# Substitutions in an antibody Fv against an SRPBCC family protein

The target is an SRPBCC family protein from Actinomycetes.

Target sequence: MRTVETSATLHAQPDEIWKVIGNPLRWGEWLVIHKSWKTDVPEALETGVTATAAATVMNMPITIDWTFDEVDRFRSIALSGTTRAAVTLALDIRLRAQGATTGVDVVARINGGMIDGPMGGVFAKSIVGALDKSLAKMGALSA

Starting Fv, with heavy (HC) and light (LC) chains each numbered sequentially: VH: QVQLQESGPELVKPGASVKISCKASGYTFKYFFDSWVKQSNGKSLEWIGIIIPNLNYTNYNQKFKGKATLTVDQASSTAYMQLNSLTSEDSAVYYCVRTTFEDFYLEYWGQGTTLTVSS VL: DIVLTQSPSSIYASLGERVTLTCKASQDIGKLLNWFQQKPGKSPKTLIYRTSSLADGVPSRFSGGGSGQDYSLTISSLEFEDIGIYYCLQSKVFPLTFGGGTRLEIK

A model of the two together, with the target as the first chain:
């Protein structure tokens, strides 16, 4: 199991950021690993929503079955997922109001598959890079 | 069904090179890891290396650097291993082996290619 | 490189006996241990991956266990078709490394 973390300061308020990340239909615009939803998703995230995503990691397609474990509007999203090969994922996104800006923290926990094997470090570095790019896109969309 | 078909037996002279092929069927080739394994005289198996075409990534066991070169032709769903500067110590059975991206385990084995290096 | 030491090197057992093979790693491999069976003149066949997961089509009499440096493969009731050589492989660190094998024969 491996934990990867990244953060950014965005020049936007939490409610402006939430118009992007709180709407699953917009995840293809900012989340680099996300390609499309294979199941219907709501326009606004809620605790308990489940959905299946087509994703790409290191140019390899994977399917993720997500559960949105906790959605605290304007503050945080916590989700857990599994892949077809029983790899487990947890993704936590937190917004911290800082006056004119918002701090965004992302923590991903990955258990099984390549992350535990001999390319685990390469895989983790790729995920951090993808999350960094995702935060940059999130900031651009929220401004 | 996943199937890995290797090229047939090779009899070669010392100092030559050989290129062993491994054709994959029964799945989408571009999403695969291809490992190669050497087995000498029914003894311990040795991992030679892995090639991951979608990542443009190759990793070799240090013991086989300079000896083996791994390549892939995605259009024909075929992986290749070239062995150079052959000696009698290279006489062995060579396997191509498939893993999936997420599990990274050696799941499917080719039938093996027997290489005999003799003068 | 991680060294895998298999023991015993040979097992002679009767039909229906419970057989246990061991594989010891030179360091903790986090349960990233696999087992293969090779019958004479055949390719290796994957039996177990990630210590205890049975590969498709493998009979339930095969089981695996262990953690850290110490791993085992058990055949609950030996059958004639189980004759062959059994290898372990670690997939924690490159280069991937195999054990030396355990030969299983019927008395």
């Amino acid at each position: 199991m491996r934990t990867v973390e990244t953060s950014a300061t965005l020049h936007a308020q939490p409610d402006e950021i939430w118009k992007v990340i709180g709407n699953p239909l917009r995840w293809g615009e900012w989340l680099v690993i996300h390609k499309s939803w294979k199941t219907d998703v709501p326009e606004a995230l809620e605790t308990g929503v489940t959905a299946t995503a087509a994703a790409t990691v290191m140019n390899m397609p994977i399917t993720i079955d997500w559960t949105f474990d906790e959605v605290d509007r304007f503050r945080s999203i916590a989700l857990s997922g599994t892949t077809r090969a029983a790899v487990t994922l947890a993704l936590d996104i937190r917004l911290r109001a800082q006056g004119a800006t918002t701090g965004v923290d992302v923590v991903a926990r990955i258990n099984g598959g390549m992350i535990d094997g001999p390319m685990g470090g390469v895989f983790a570095k790729s995920i951090v890079g993808a999350l960094d790019k995702s935060l940059a896109k999130m900031g651009a969309l929220s401004a | 069904q996943v199937q890995l078909q290797e090229s047939g037996p090779e009899l070669v002279k010392p100092g030559a090179s050989v290129k062993i092929s491994c054709k994959a069927s029964g799945y989408t080739f571009k999403y695969f890891f291809d490992s190669w394994v050497k087995q000498s005289n029914g003894k311990s198996l040795e991992w030679i290396g892995i090639i991951i075409p979608n990542l443009n990534y190759t990793n070799y066991n240090q013991k086989f650097k300079g000896k083996a070169t791994l390549t892939v032709d995605q259009a024909s769903s075929t992986a290749y291993m070239q062995l150079n500067s052959l000696t009698s110590e290279d006489s062995a059975v060579y396997y191509c082996v498939r893993t999936t991206f997420e599990d990274f385990y050696l799941e499917y084995w080719g039938q093996g290619t027997t290489l005999t290096v003799s003068s | 490189d991680i060294v895998l030491t298999q023991s015993p090197s040979s097992i002679y057992a009767s039909l229906g006996e419970r057989v246990t093979l061991t594989c010891k790693a030179s360091q903790d491999i986090g349960k990233l241990l696999n087992w293969f069976q090779q019958k004479p003149g055949k390719s290796p066949k994957t039996l177990i991956y990630r210590t205890s997961s049975l590969a498709d089509g493998v009979p339930s009499r095969f089981s695996g266990g262990g953690s850290g440096q110490d791993y085992s493969l058990t055949i609950s009731s030996l059958e004639f078709e189980d004759i062959g050589i059994y290898y372990c492989l670690q997939s924690k660190v490159f280069p991937l490394t195999f054990g030396g094998g355990t030969r299983l024969e019927i008395k």

Every structure and binding outcome here comes from computation, not experiment.

## HC F101->V

With HC F101->V, the binder is predicted to hold the target less firmly than the starting design, the initial template. In CDR-H3, F101 packs against target M60, M114 and F123. The valine mutant has no reliable pose, so a loss of hydrophobic packing can only be inferred.

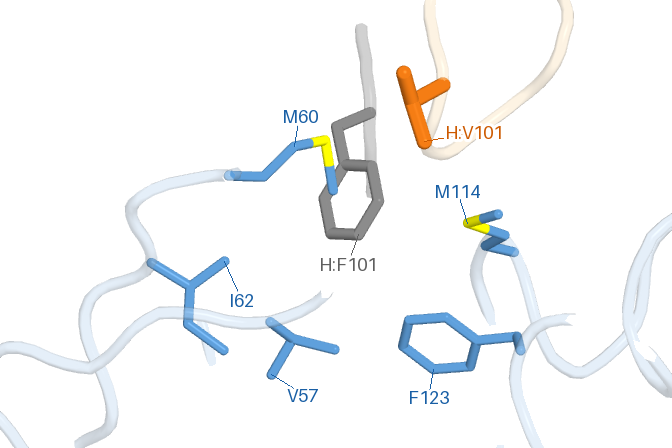
HC F101->V, with the old side chain gray, the new one orange, and target residues including M60, M114 and F123 blue. Each close-up shows one of several predicted models, with close polar atoms joined by dashes; the discussion ignores those that don't recur across predictions.

## HC F101->M and LC V93->W

Computationally, the mutant carrying HC F101->M and LC V93->W binds unfavorably compared with the template. It replaces the same ring and enlarges a CDR-L3 residue that only grazes target P118. Its placement is uncertain, and neither substitution can be blamed alone.

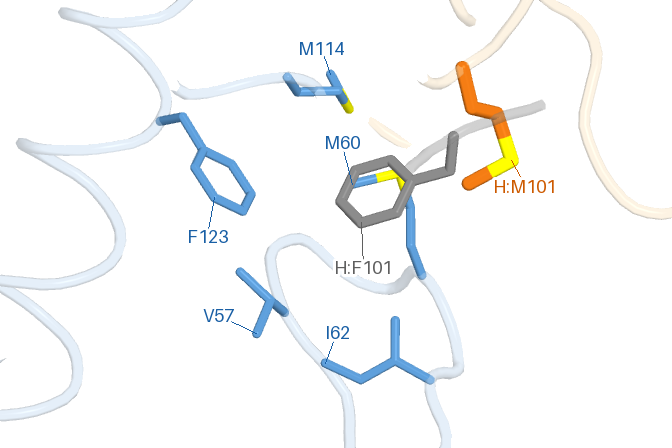
HC F101->M near target M60, M114 and F123.

## HC F101->I

HC F101->I amounts to a downgrade in predicted binding. Isoleucine still meets target M60 and M114 but no longer packs against F123. Hydrophobicity alone seems insufficient without the ring's reach or flat shape.

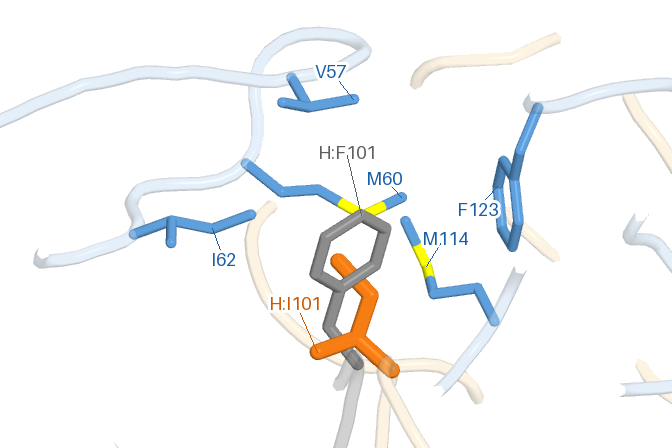
HC F101->I with target M60, M114 and F123.

## HC Y31->N

Relative to the template, HC Y31->N is expected to bind about the same. This CDR-H1 position keeps target M60 and loses P61, while HC F33 picks up M60, perhaps in compensation. The template is unchanged.

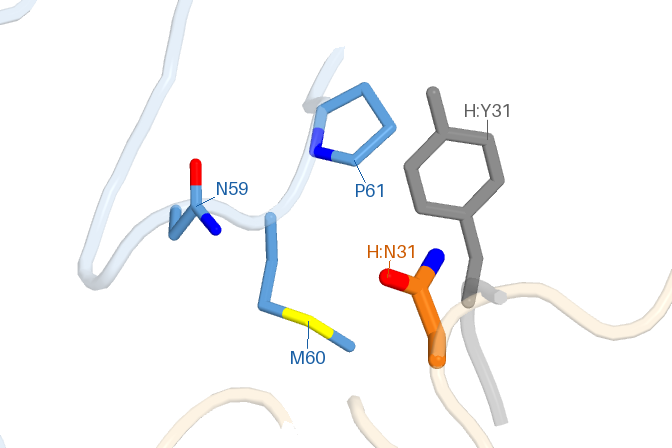
HC Y31->N beside target N59, M60 and P61.

## LC L96->E

Assessed computationally, LC L96->E underperforms the template. The CDR-L3 leucine only brushes target P118, and the mutant cannot be placed reliably. A charge may be unwelcome here, but the contacts do not establish a cause.

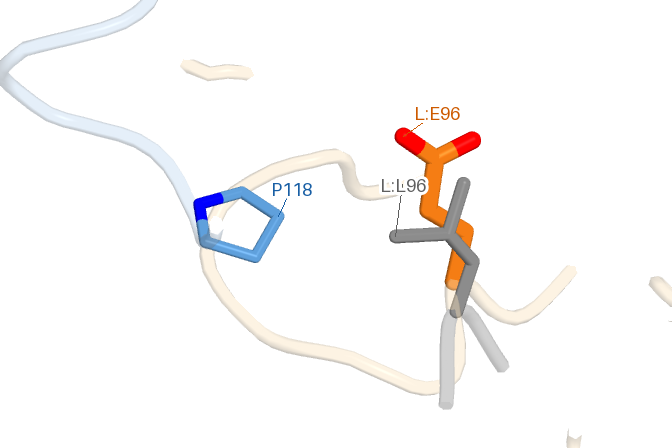
LC L96->E near target P118.

## HC F32->Y and LC F94->W

With HC F32->Y and LC F94->W, the binder is predicted to hold the target more firmly. In CDR-L3, tryptophan preserves packing against target P118 and M119 and adds a hydrogen bond to the P118 backbone, which phenylalanine's ring cannot donate. HC position 32 goes from no persistent contact to grazing target M60, and HC F101 gains target M58. The two effects cannot be separated, and both substitutions enter the template.

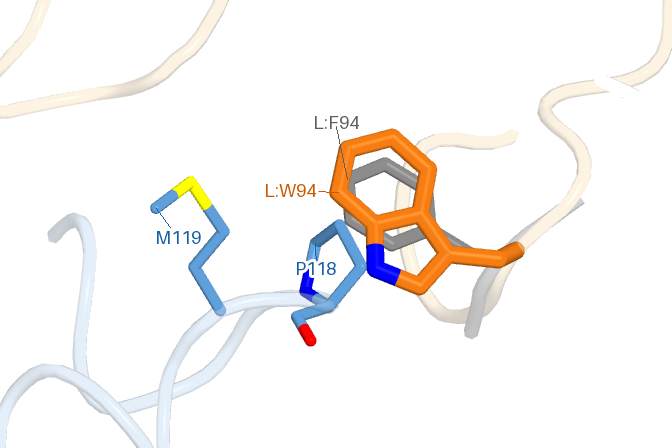
LC F94->W with target P118 and M119.

## HC L55->M and HC F101->M

Computationally, the mutant carrying HC L55->M and HC F101->M binds far less favorably than the template. Position 55 in CDR-H2 retains target M58. HC F101 now spans target M58, M60, I62, M114 and F123, and methionine gives up I62 and F123. That loss plausibly contributes, although both substitutions may matter.

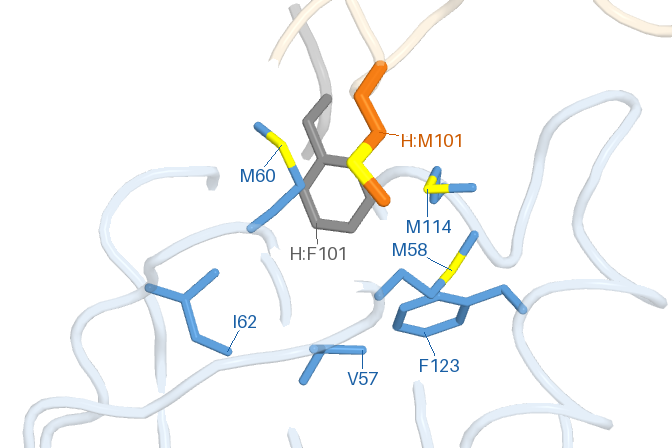
HC F101->M among target M58, M60, I62, M114 and F123.

## HC Y31->H and HC T99->I

HC Y31->H with HC T99->I can be regarded as neutral for predicted binding. Histidine's ring packs against target M60 and P61 as tyrosine's does, and neither residue at HC 99 steadily contacts the target. A salt bridge appears between LC R50 and target D116 without a net benefit, so the template stands.

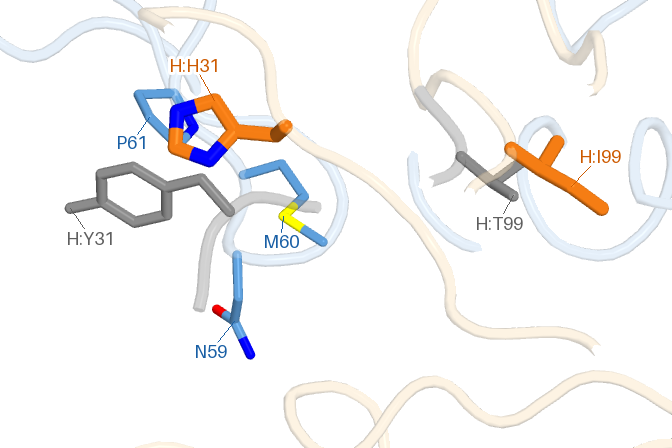
HC Y31->H and HC T99->I with target N59, M60 and P61.

## LC L96->G

Relative to the template, LC L96->G is expected to bind worse. The light touch on target P118 disappears and the binder shifts. HC F104 gains target M114, but HC N54, LC K92 and LC W94 lose their hydrogen bonds to the target backbone at N59, D116 and P118, respectively. Since glutamate also fares poorly here, leucine may support the shape of the binding site.

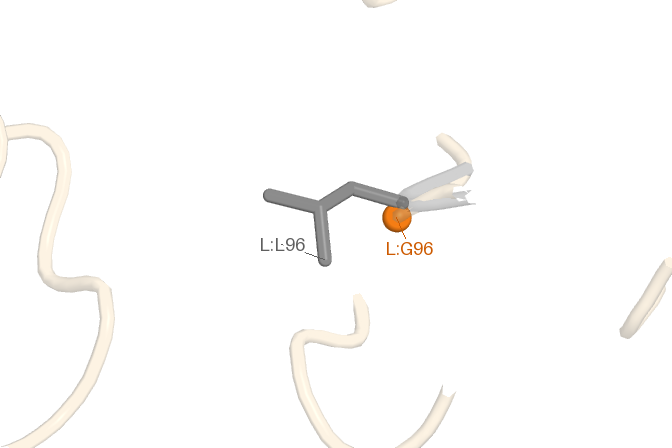
LC L96->G, with the old binder laid onto the new pose.

## HC Y31->I and HC F33->L

In modelled binding, the mutant with HC Y31->I and HC F33->L falls short of the template. Isoleucine keeps target P61 but loses M60. HC F33 packs against target M119 in this template, whereas leucine merely skims M60. Removing both rings appears to thin the CDR-H1 contact surface.

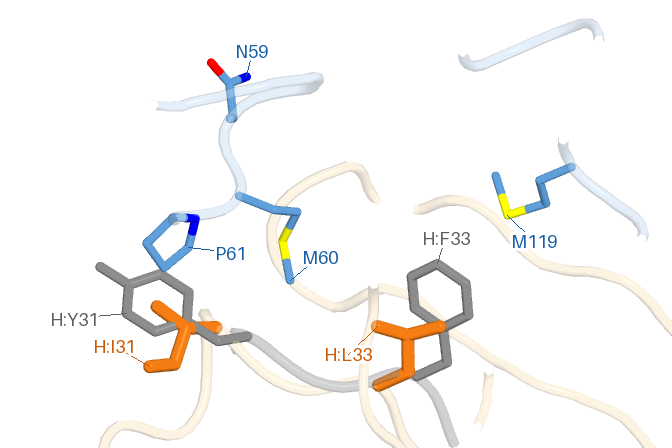
HC Y31->I and HC F33->L with target M60, P61 and M119.

## HC Y31->T and HC F101->L

With HC Y31->T and HC F101->L, the predicted hold on the target is far weaker. Threonine hardly reaches target M60 and P61, and leucine retains M60 and M114 while losing M58, I62 and F123. HC F104 gains target M114, but hydrogen bonds from HC N54, HC E102 and LC K92 to the target vanish. The two smaller side chains may loosen the wider interface.

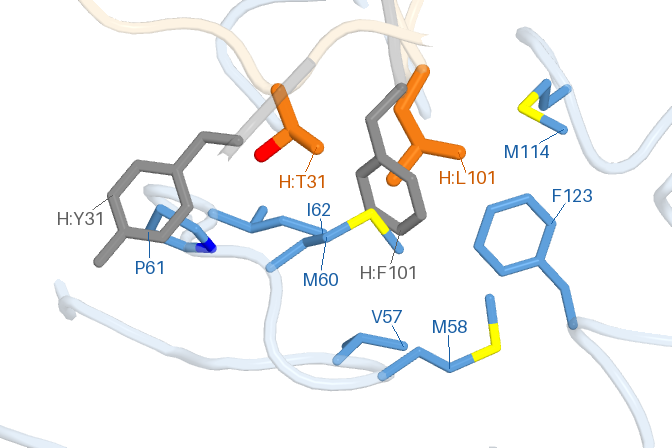
HC F101->L and HC Y31->T with target M58, M60, P61, I62, M114 and F123.

## LC S91->G

Computationally, the mutant carrying LC S91->G binds comparably to the template and is not carried forward. Both residues sit at the margin of target G117 and P118, suggesting that the serine hydroxyl contributes little.

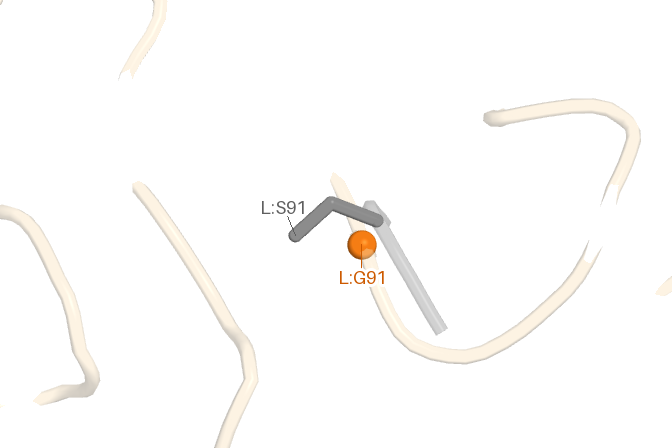
Close-up of LC S91->G.

## HC Y31->F and HC I52->D

HC Y31->F with HC I52->D is a large downgrade in predicted binding. In the template, HC Y31 lies against target M60 and P61, and HC I52 against M119. No dependable pose emerges for the mutant. A carboxylate facing methionine is chemically the harsher change, but its effect is not isolated.

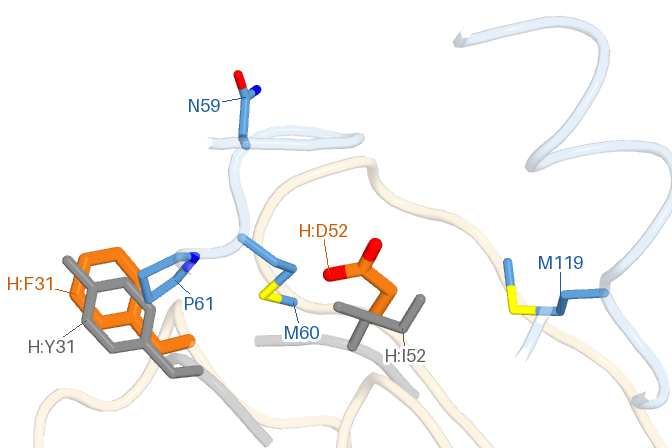
HC Y31->F and HC I52->D with target M60, P61 and M119.

## HC Y32->S and HC F104->L

Relative to the template, the mutant with HC Y32->S and HC F104->L is expected to bind worse. Serine loses a faint contact with target M60, while leucine maintains packing against P118. HC N54 and LC W94 lose their hydrogen bonds to the target backbone, so one or both rings may help position neighboring loops.

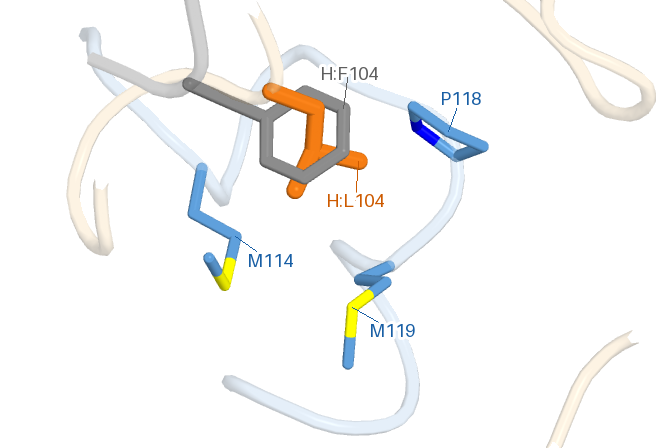
HC F104->L near target M114, P118 and M119.

## LC K92->L

Assessed computationally, LC K92->L underperforms the template by a wide margin. The lysine hydrogen-bonds to the backbone of target D116, and leucine's side chain offers no donor. Loss of that bond is a plausible cause, though the mutant's pose is too uncertain to confirm it.

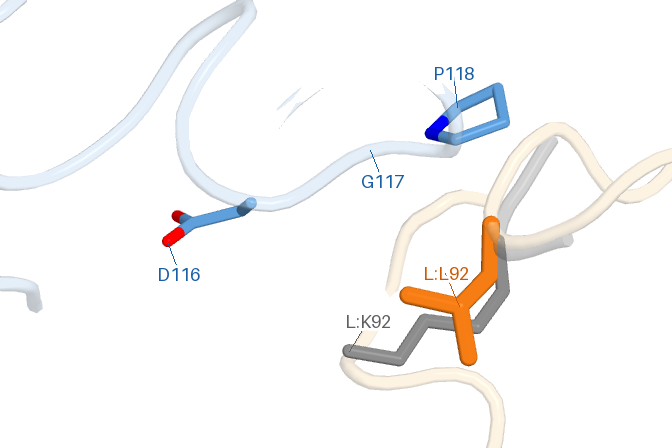
LC K92->L laid onto the earlier design's pose, with target D116, G117 and P118.

## HC E102->L

With HC E102->L, the binder is predicted to hold the target far more firmly. The CDR-H3 glutamate packs against target I62 and A85 and hydrogen-bonds to T83. Leucine trades that bond for packing across I62, T83, A85 and V87, and keeps the main-chain hydrogen bond with target M114. This largely nonpolar patch probably suits leucine because burying a carboxylate is costly.

Nearby, HC D103 gains a hydrogen bond to the backbone of target A86, LC R50 packs against A86, and HC F104 reaches target M114. LC W94 loses its hydrogen bond to target P118. The substitution joins the template.

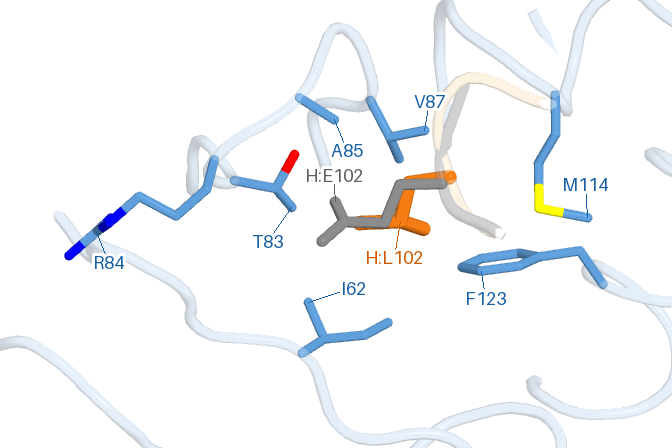
HC E102->L among target I62, T83, A85, V87 and M114.

## HC F32->Y, HC E102->L and LC F94->W combined

The best design carries these three substitutions. Its interface is modelled with confidence, and its predicted binding is far better than that of the starting Fv.

Final sequence: VH: QVQLQESGPELVKPGASVKISCKASGYTFKYYFDSWVKQSNGKSLEWIGIIIPNLNYTNYNQKFKGKATLTVDQASSTAYMQLNSLTSEDSAVYYCVRTTFLDFYLEYWGQGTTLTVSS VL: DIVLTQSPSSIYASLGERVTLTCKASQDIGKLLNWFQQKPGKSPKTLIYRTSSLADGVPSRFSGGGSGQDYSLTISSLEFEDIGIYYCLQSKVWPLTFGGGTRLEIK

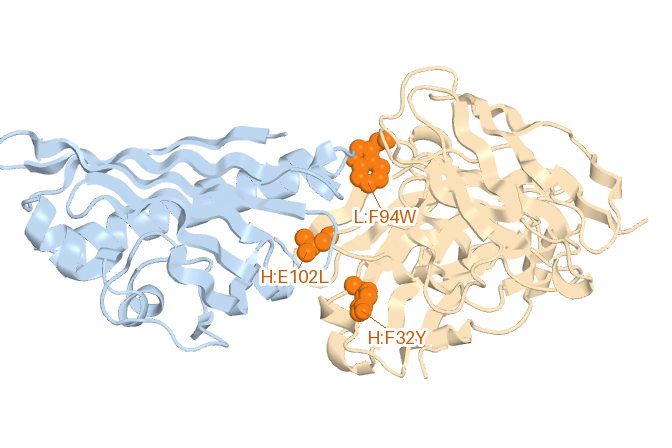
The final complex, with the target pale blue, the binder pale orange, and side chains that differ from the start as orange spheres.

## What the predictions favor

The predictions favor hydrophobic coverage of this methionine-rich site, centered on CDR-H3. Phenylalanine is preferred at HC 101, where it spans target M58, M60, I62, M114 and F123. Leucine is strongly preferred to glutamate at HC 102, facing target I62, T83, A85 and V87.

Around that center, the favored design covers target P118 and M119 with large hydrophobic or aromatic side chains: HC I52, HC Y57, HC F104 and LC W94, the last supported only in combination with HC Y32. It also keeps lysine at LC 92 for the target D116 backbone, and leucine at LC 96 despite little direct contact.

HC 31 tolerates asparagine and LC 91 glycine, without predicted gain. The predictions disfavor aliphatic replacements at HC 101, glutamate or glycine at LC 96, and leucine at LC 92. Aspartate at HC 52 and loss of the rings at HC 32, 33 or 104 also warrant caution, although that evidence comes only from paired substitutions.